# A nanobody against a DUF393 domain-containing protein

The nanobody covers a patch of strands and loops on its target, a DUF393 domain-containing protein from Betaproteobacteria. One loop offers a hydrophobic run of phenylalanine, valine, prolines and methionine, while a nearby turn offers more polar chemistry.

Target sequence: MSTTDTTASTVLYDGSCPLCTLEINQYKKITPDGKINWVDVSAAEFVPPMGQSKEALMQRFHVIKPNGDLVSGAAAFVHVWEQLPGWSRLASVAKFPGALDVMDFGYDKFLKIRPKIQNLFKKTPCA

Starting nanobody: QVQLVESGGGLVQAGGSLRLSCAASGFTSGIFSTAWYRQAPGKQRELVAAIMLSGRTDYADFVKGRFTISRGNAKNTVYLQMNSLSVEDTAVYYCATTALTESGTMKAYWGQGTQVTVSS

Structure prediction before any mutation:
Amino acid sequence: MSTTDTTASTVLYDGSCPLCTLEINQYKKITPDGKINWVDVSAAEFVPPMGQSKEALMQRFHVIKPNGDLVSGAAAFVHVWEQLPGWSRLASVAKFPGALDVMDFGYDKFLKIRPKIQNLFKKTPCA
Amino acid sequence: QVQLVESGGGLVQAGGSLRLSCAASGFTSGIFSTAWYRQAPGKQRELVAAIMLSGRTDYADFVKGRFTISRGNAKNTVYLQMNSLSVEDTAVYYCATTALTESGTMKAYWGQGTQVTVSS
């Protein structure tokens, strides 16, 4: 059995974002080994895939599906949930008409307040 | 160990054709994109064509209609079919890929280049 030709999903997350990192760490704990590649786009050595900028990838949650398709926002979260034990029921809610639009609206609102929330978690600057 | 090997370059008359190949080996995870770049003497390296894992292709304005990028059946090899070549196409052609590293980041990898020379 060859596992080298199978591409797992690749999650592109902002590791400099404390809220994002907390969520990603919870997903990592329940994800089977090798099912998802977790890539921190804030890392100094990161080179984005063609057609993407590092800045754009840091502004929204992105996932590269095994077939190579890039998805962002709610669709990206749903794709991850479909692969997590016990979370696939939540992913099924996204199949209702309009559900992704509502989820993206909520996500866009969260992104506007994210800097203020993250400041509440910090007491001192990083050294 | 990760390797990209270009082949298919050489000397060709204006109006002729060449087919470049880029063979990838040593990658343990999937390649997200592969592209051909070229660099003529005294000029900056420039994108020629790219193919994504999804199959989407992108071409520089100067090559649309003459060159075609494609992926082989095994997906380890990417081809650049170059038709209607002119002297301005003379350059070293490089293959580049974007893939995961062992440390969990994403990097570009480059081949050694293959010379294409178009004579009048």

Nothing here is measured at the bench: all structures and effects on binding are computed predictions. Residues are numbered sequentially along each chain, not by an antibody scheme.

At the start, binder Ser33, Ala35, Leu47, Ala50 and Met52 gather around target Met50. In CDR3, the third of the nanobody's binding loops, Met106 rests against target Phe46 and Pro49 and forms a backbone hydrogen bond with target Val47. Each round makes substitutions in the binder and is compared with the parent sequence, the best design so far.

## Round 1: Gly30Ser/Leu53Asn

Q: Gly30 in CDR1 has no steady partner, while Leu53 in CDR2 lies against target Asn67 and Gly68. What does Gly30Ser/Leu53Asn do?

A: Predicted affinity is lower, so the parent sequence stays. The variant cannot be placed reliably on the target. Lost leucine packing may matter in this background, but the substitutions are not separated.

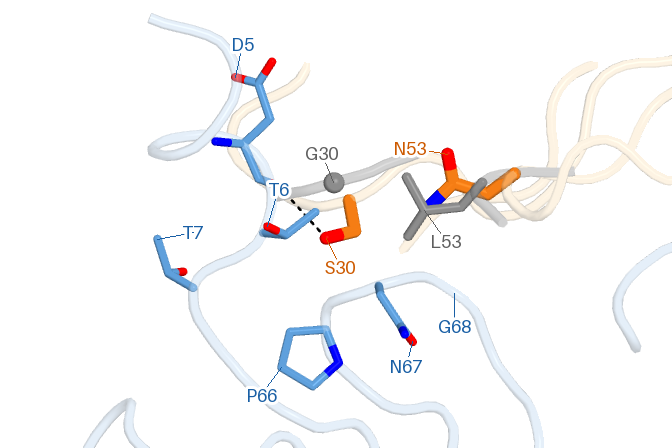
Leu53Asn and Gly30Ser near target Thr6, Asn67 and Gly68, with old side chains gray, new ones orange and target residues blue. Dashes in these pictures mark polar contacts in a single prediction; the description keeps to bonds found in a majority of the models.

## Round 2: Leu53Phe/Thr105Pro

Q: Leu53 meets target Asn67 and Gly68, and Thr105 in CDR3 meets target Glu45. How does Leu53Phe/Thr105Pro fare?

A: It is dropped, with much lower predicted affinity and no dependable binding geometry. The ring may fit poorly, or proline may restrict CDR3 unfavorably.

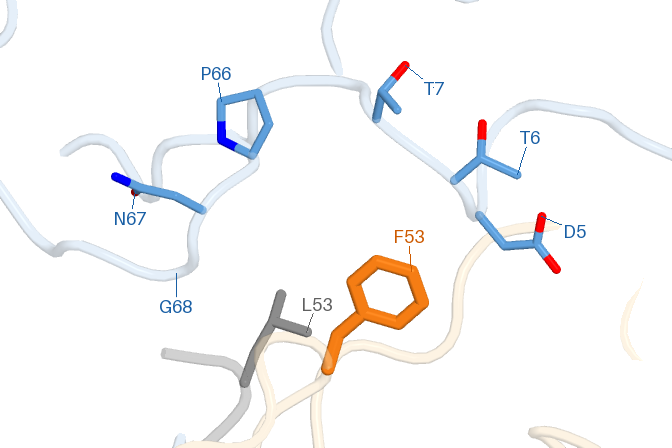
Leu53Phe beside target Pro66, Asn67 and Gly68.

## Round 3: Ser54Tyr/Gly104Tyr

Q: Ser54 in CDR2 touches target Gly68, and Gly104 in CDR3 grazes target Trp38 and Val39. What follows from Ser54Tyr/Gly104Tyr?

A: The pair gives lower predicted affinity and is set aside. Its contacts are uncertain, though large rings could crowd sites that held very small residues.

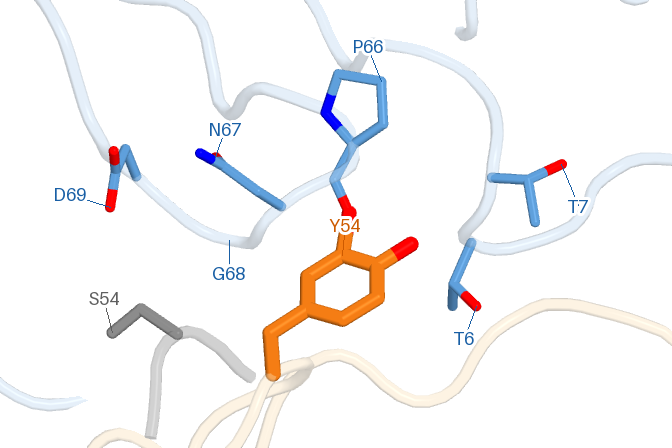
Ser54Tyr beside target Asn67, Gly68 and Asp69.

## Round 4: Phe32Leu/Leu100Ile

Q: Phe32 in CDR1 sits on target Thr10 and Ile64, and Leu100 in CDR3 on target Asn37. Which way does Phe32Leu/Leu100Ile move the prediction?

A: Toward lower affinity, so the parent sequence remains. No clear arrangement emerges. Both substitutions preserve hydrophobic character, which suggests that shape matters at one site or both.

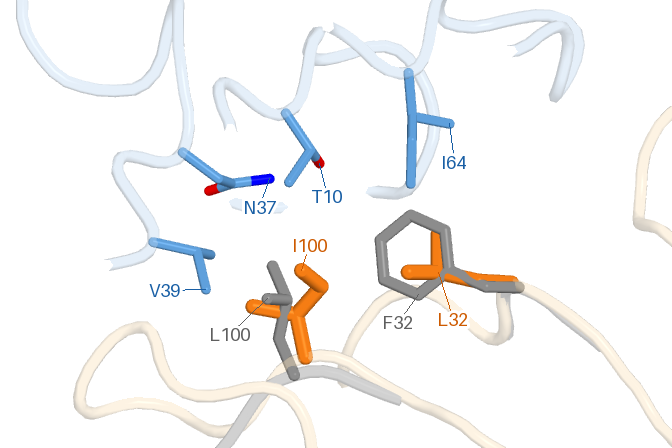
Leu100Ile and Phe32Leu with target Thr10, Asn37, Val39 and Ile64.

## Round 5: Phe32Ala/Thr98Ile

Q: Phe32 contacts target Thr10 and Ile64, while Thr98 in CDR3 skims target Val47, Pro48 and Pro49. What comes of Phe32Ala/Thr98Ile?

A: Predicted affinity is far lower, and the variant is discarded. Its placement is unresolved. Alanine probably gives up packing, and isoleucine removes a hydroxyl near the target's backbone.

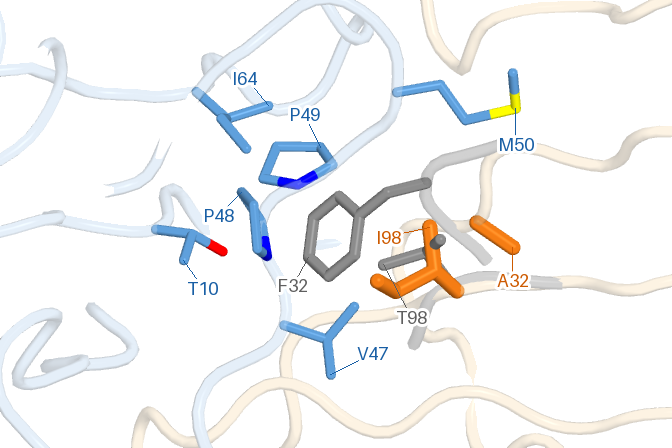
Thr98Ile and Phe32Ala laid onto the earlier design's pose, near target Thr10, Pro49 and Ile64.

## Round 6: Phe32Gly/Met52Val/Ser54Asn/Thr98Asp

Q: Phe32 touches target Thr10 and Ile64, Met52 target Met50, and Ser54 target Gly68, while Thr98 brushes the hydrophobic loop. What about Phe32Gly/Met52Val/Ser54Asn/Thr98Asp?

A: The parent sequence holds, as predicted affinity is much lower. Without a trustworthy structure, plausible costs include the missing side chain at 32 and a charge beside hydrophobic residues.

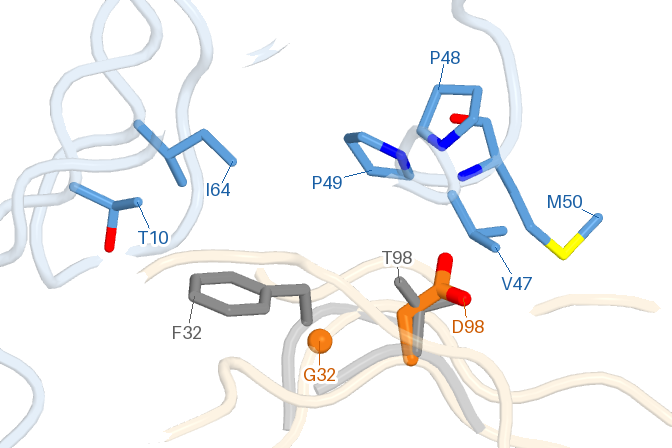
Thr98Asp and Phe32Gly laid onto the earlier design's pose, near target Thr10, Pro49 and Ile64.

## Round 7: Ser29Ala/Phe32Ile/Ser33Asn/Gly104Pro

Q: In CDR1, Ser29 has no steady contact, Phe32 meets target Thr10 and Ile64, and Ser33 meets target Met50. Gly104 just reaches target Trp38 and Val39. What does Ser29Ala/Phe32Ile/Ser33Asn/Gly104Pro bring?

A: Predicted affinity is higher, and this becomes the parent sequence. Ile32 bridges target Pro49 and Ile64. Asn33 lies against target Pro49 and Met50, hydrogen bonding to the latter's backbone. Pro104 rests on target Val39, while Ala29 remains unengaged.

Elsewhere, binder Ser54 gains hydrogen bonds to target Asn67 and Asp69, and binder Ala96 reaches target Met50. Binder Met52, Leu53 and Leu100 lose their packing against target Met50, Gly68 and Asn37, respectively. A closer fit around the hydrophobic loop may explain the gain, but no single substitution can claim it.

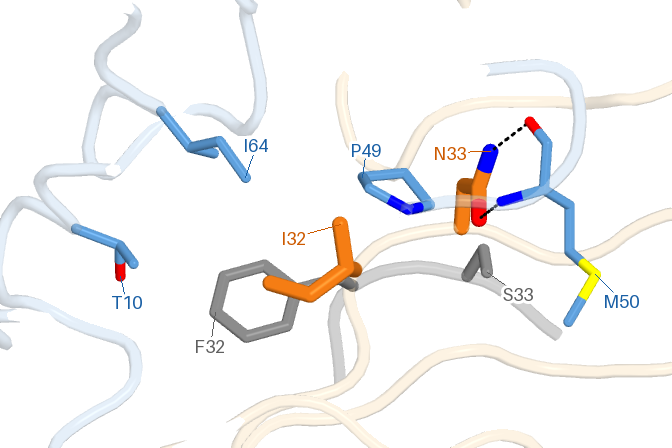
Phe32Ile and Ser33Asn with target Thr10, Pro49, Met50 and Ile64.

## Round 8: Ser54Gly/Leu100Gly

Q: Ser54 now bonds to target Asp69 and the Asn67 backbone, while Leu100 lightly touches target Thr10, Asn37 and Val39. What happens with Ser54Gly/Leu100Gly?

A: Much lower predicted affinity rules it out. The geometry is uncertain, but glycine removes the serine hydroxyl and may loosen both loops.

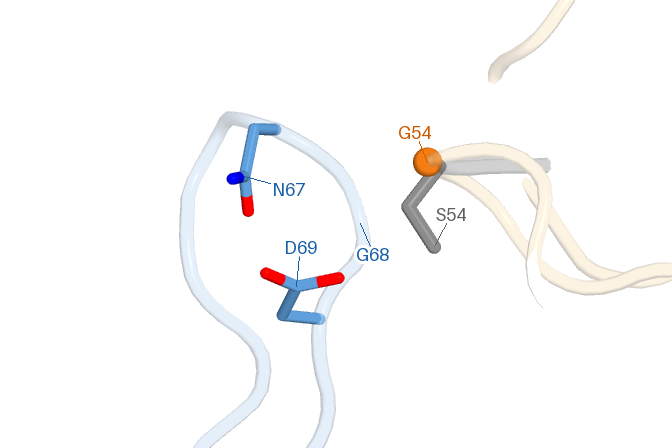
Ser54Gly laid onto the earlier design's pose, beside target Asn67, Gly68 and Asp69.

## Round 9: Asn33Val/Ala35Met/Ser54Thr/Thr98Lys

Q: Asn33 and Ala35 contact target Met50, Ser54 holds the target's Asn67 turn, and Thr98 now bonds to the backbone of target Pro48 and Met50. How does Asn33Val/Ala35Met/Ser54Thr/Thr98Lys compare?

A: Its predicted affinity is far lower, and it is not kept. No reliable complex is modelled. Valine cannot make asparagine's side-chain hydrogen bond, and methionine and lysine may crowd the loop.

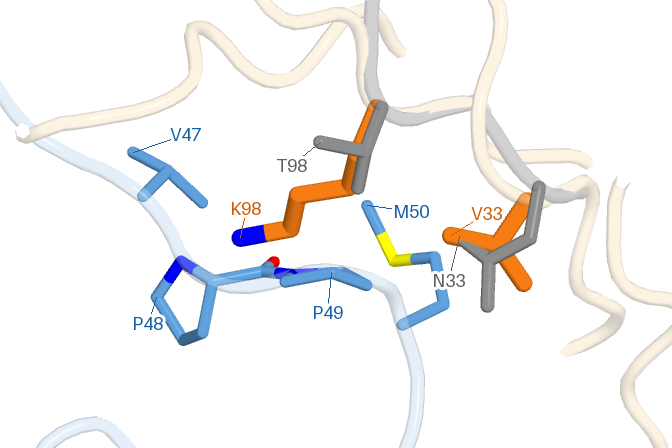
Thr98Lys and Asn33Val laid onto the earlier design's pose, along target Val47 through Met50.

## Round 10: Gly30Ser/Ser54His/Thr97Met/Thr98Met

Q: Gly30 lacks a steady partner, and Ser54 bonds to target Asn67 and Asp69. In CDR3, Thr97 grazes target Met50 and Thr98 bonds to target Pro48 and Met50. Where does Gly30Ser/Ser54His/Thr97Met/Thr98Met lead?

A: To much lower predicted affinity, leaving the parent sequence in place. New contacts cannot be assigned, but replacing small hydroxyl-bearing residues at 54 and 98 probably sacrifices hydrogen bonds.

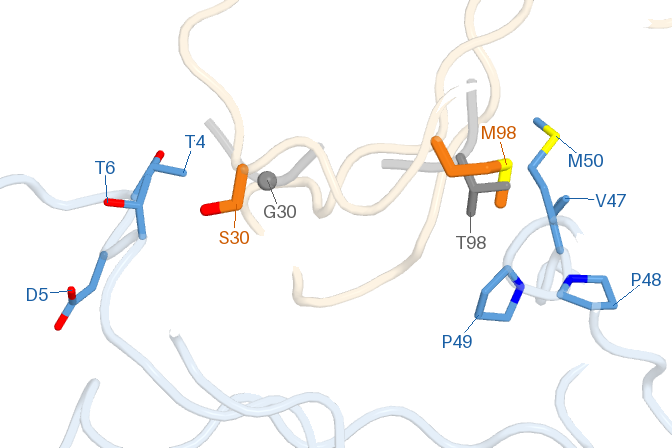
Thr98Met and Gly30Ser with target Thr4 through Thr6 and Val47 through Met50.

## Round 11: Phe27Val/Leu53Asn

Q: Phe27 in CDR1 makes no lasting contact, and Leu53 now only brushes target Asn67 and Gly68. What is the effect of Phe27Val/Leu53Asn?

A: The variant has higher predicted affinity and takes over as the parent sequence. Val27 has no steady partner either, and Asn53 merely skims target Thr6, Asn67 and Gly68. However, binder Ala29 gains a backbone hydrogen bond to target Thr6, and binder Thr98 settles against target Pro48. The benefit may be indirect, through loop positioning.

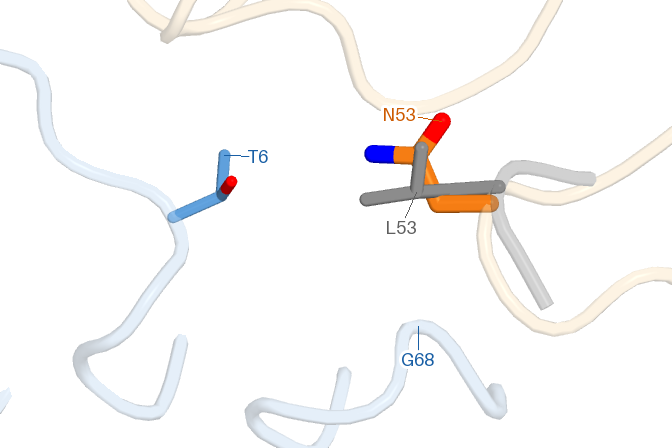
Leu53Asn near target Thr6 and Gly68.

## Round 12: Gly30Ser/Arg56Asn

Q: Gly30 lies at the edge of target Thr4 and Thr6, and Arg56 in CDR2 at the edge of target Asp69 and Leu70. What does Gly30Ser/Arg56Asn do?

A: Predicted affinity is higher, and both substitutions are carried forward. Asn56 hydrogen bonds to target Asp69, Ser30 grazes target Thr4 through Thr6, and binder Leu100 gains packing against target Asp5. A short amide may suit this spot better than a long arginine, despite arginine's complementary charge.

Both substitutions from round 1 are now in the parent sequence. Their effects may depend on context, or their companions may outweigh a cost.

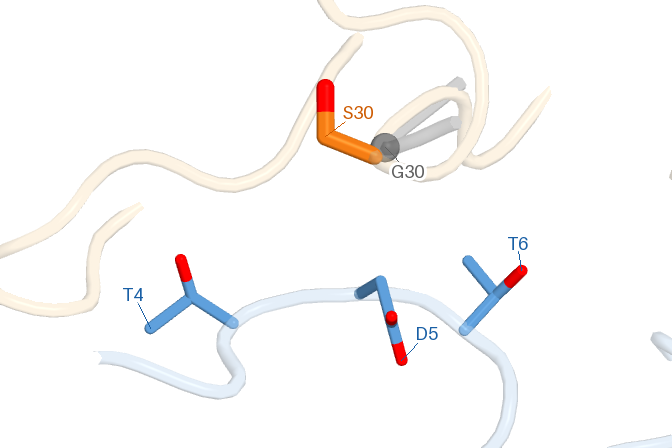
Gly30Ser beside target Thr4, Asp5 and Thr6.

## Round 13: Thr105His/Lys107Trp

Q: In CDR3, Thr105 leans on target Glu45 and Lys107 just reaches target Val47. How does Thr105His/Lys107Trp turn out?

A: Predicted affinity is far lower, so neither is kept. Both new residues retain the old partners, but the nanobody shifts. Binder Ala29 loses its backbone pairing with target Thr6, and binder Leu100 and Pro104 lose packing against target Asp5 and Val39. Accommodating the rings may displace these contacts.

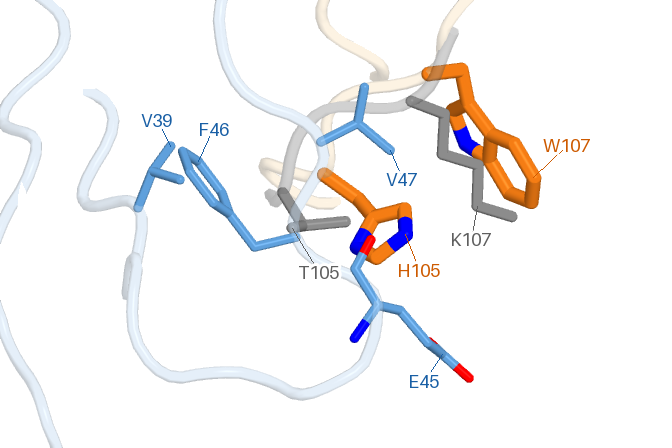
Thr105His and Lys107Trp with target Val39, Glu45, Phe46 and Val47.

## Round 14: Asn33Ile/Asn53Arg

Q: Asn33 contacts target Pro49 and bonds to the Met50 backbone, whereas Asn53 skims target Thr6, Asn67 and Gly68. What follows Asn33Ile/Asn53Arg?

A: The variant is dropped for much lower predicted affinity, and its position on the target is unclear. Isoleucine lacks a hydrogen-bonding side chain, though arginine's bulk may also contribute.

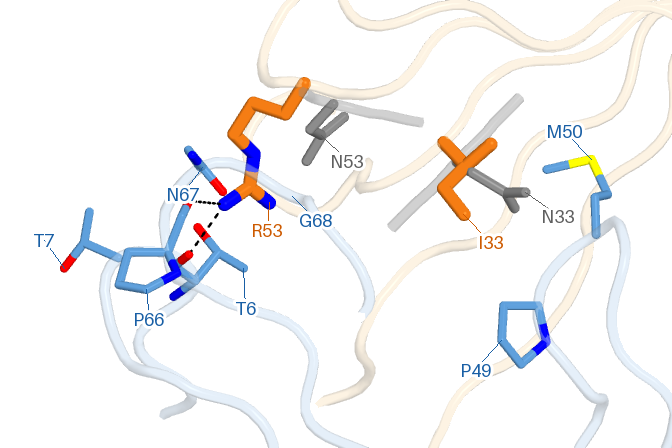
Asn53Arg and Asn33Ile near target Thr6, Pro49, Met50 and Asn67.

## Round 15: Asn33Ser/Ser54Arg

Q: Asn33 engages target Pro49 and Met50, and Ser54 fits against target Asn67 through Asp69. What does Asn33Ser/Ser54Arg give?

A: Far lower predicted affinity, with the parent sequence retained. No convincing binding mode appears. Arginine may be too large for the turn, and serine may cover the hydrophobic loop less fully.

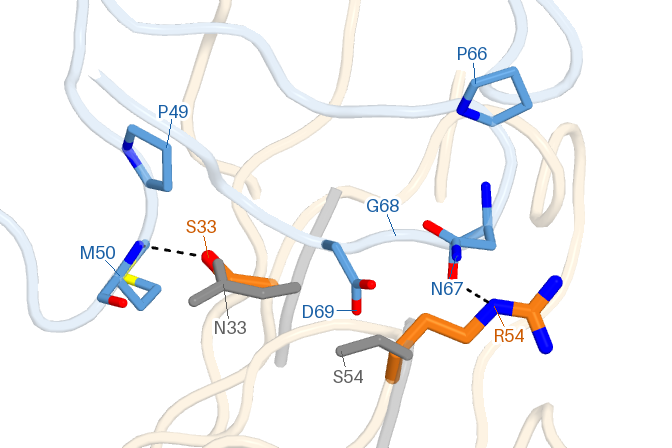
Ser54Arg and Asn33Ser near target Pro49, Met50, Asn67 and Asp69.

## Round 16: Asn33Ser/Asn53Arg

Q: With Asn33 on target Pro49 and Met50, and Asn53 loosely beside target Thr6, Asn67 and Gly68, how does Asn33Ser/Asn53Arg fare?

A: Predicted affinity is much lower, and the pair is discarded. Ser33 keeps the bond to target Met50 but loses Pro49. Arg53 hydrogen bonds to target Thr6 and Pro66, and binder Ala50 and Met52 gain packing on the hydrophobic loop. Meanwhile, binder Ser54 and Asn56 lose their respective bonds to target Asn67 and Asp69, and binder Ala96 leaves target Met50. The new contacts apparently do not repay those lost.

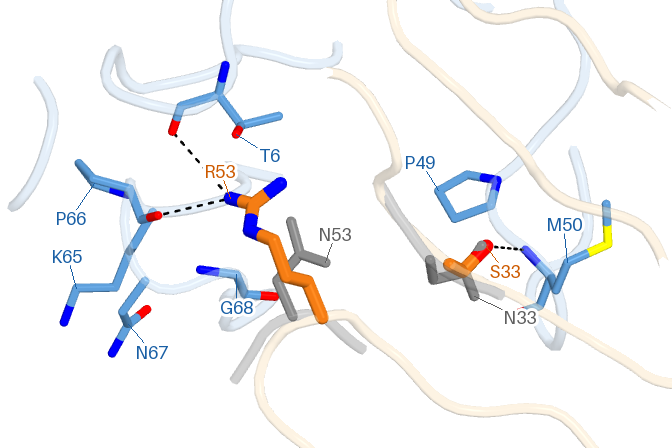
Asn53Arg and Asn33Ser with target Thr6, Pro49, Met50 and Pro66.

## Round 17: Asn33Ser/Glu102Asp

Q: Asn33 lies against target Pro49 and Met50, while Glu102 in CDR3 brushes target Ser2 and Thr4. What comes of Asn33Ser/Glu102Asp?

A: The parent sequence stays, because predicted affinity is far lower. Ser33 again bonds to target Met50 without packing against Pro49, and Asp102 grazes target Thr4. Binder Ile32 gains target Thr6, while binder Thr98 loses packing against target Pro48. Since position 102 is peripheral, position 33 is the likelier cause, though it is not isolated.

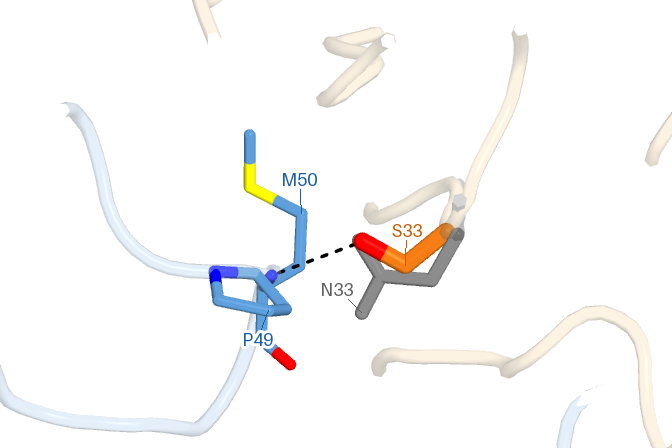
Asn33Ser beside target Pro49 and Met50.

## Round 18: Asn33Val/Leu100Phe

Q: Asn33 bonds to the backbone of target Met50, and Leu100 rests on target Thr4 and Asp5. What happens with Asn33Val/Leu100Phe?

A: Predicted affinity is much lower, and the variant is set aside. Its contacts cannot be trusted. Losing the amide is a plausible cost, and phenylalanine may fit poorly in leucine's place.

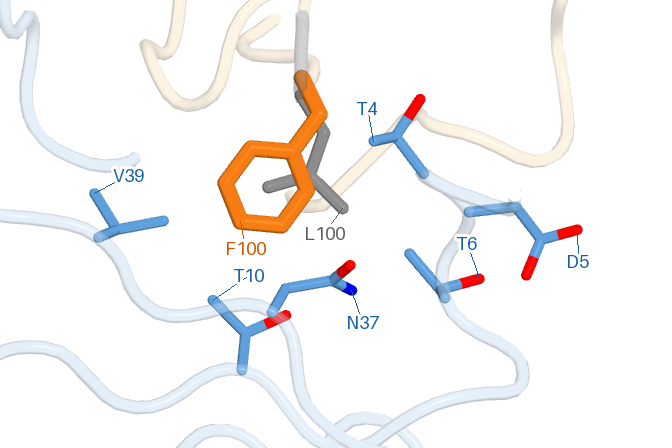
Leu100Phe laid onto the earlier design's pose, near target Thr4, Asp5, Asn37 and Val39.

## The resulting design

The best design is the parent sequence from round 12, with far higher predicted affinity than the start and an interface modelled with moderate confidence. It carries Phe27Val/Ser29Ala/Gly30Ser/Phe32Ile/Ser33Asn/Leu53Asn/Arg56Asn/Gly104Pro.

Final nanobody: QVQLVESGGGLVQAGGSLRLSCAASGVTASIINTAWYRQAPGKQRELVAAIMNSGNTDYADFVKGRFTISRGNAKNTVYLQMNSLSVEDTAVYYCATTALTESPTMKAYWGQGTQVTVSS

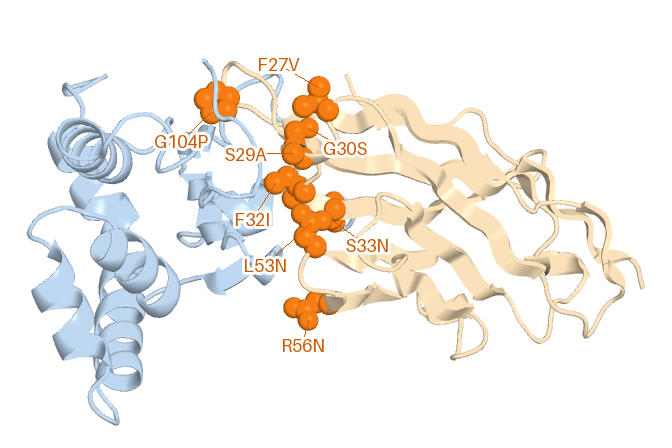
The whole final complex, with the target pale blue, the binder pale orange and side chains that differ from the start as orange spheres.

## What this target wants

The predictions favor a binder that both covers the target's Phe46 to Met50 loop and hydrogen bonds to its backbone. Binder Ile32 and Met106 supply hydrophobic packing, while Asn33 and Thr98 supply compact polar groups. Binder Ala35, Ala96 and framework Tyr37 surround target Met50.

At the target's Asn67 to Asp69 turn, the predictions favor short hydrogen-bonding side chains, serine at binder position 54 and asparagine at 56. Around the edges, binder Ala29 pairs with the backbone of target Thr6, and binder Leu100, Pro104 and Thr105 meet target Asp5, Val39 and Glu45, respectively.

The predictions disfavor variants that replace binder Asn33, Ser54 or Thr98, put arginine at 53, or add rings at 105 and 107 together. Because substitutions always come in groups, these preferences are inferences. Together they point toward compact side chains that preserve the existing hydrogen bonds.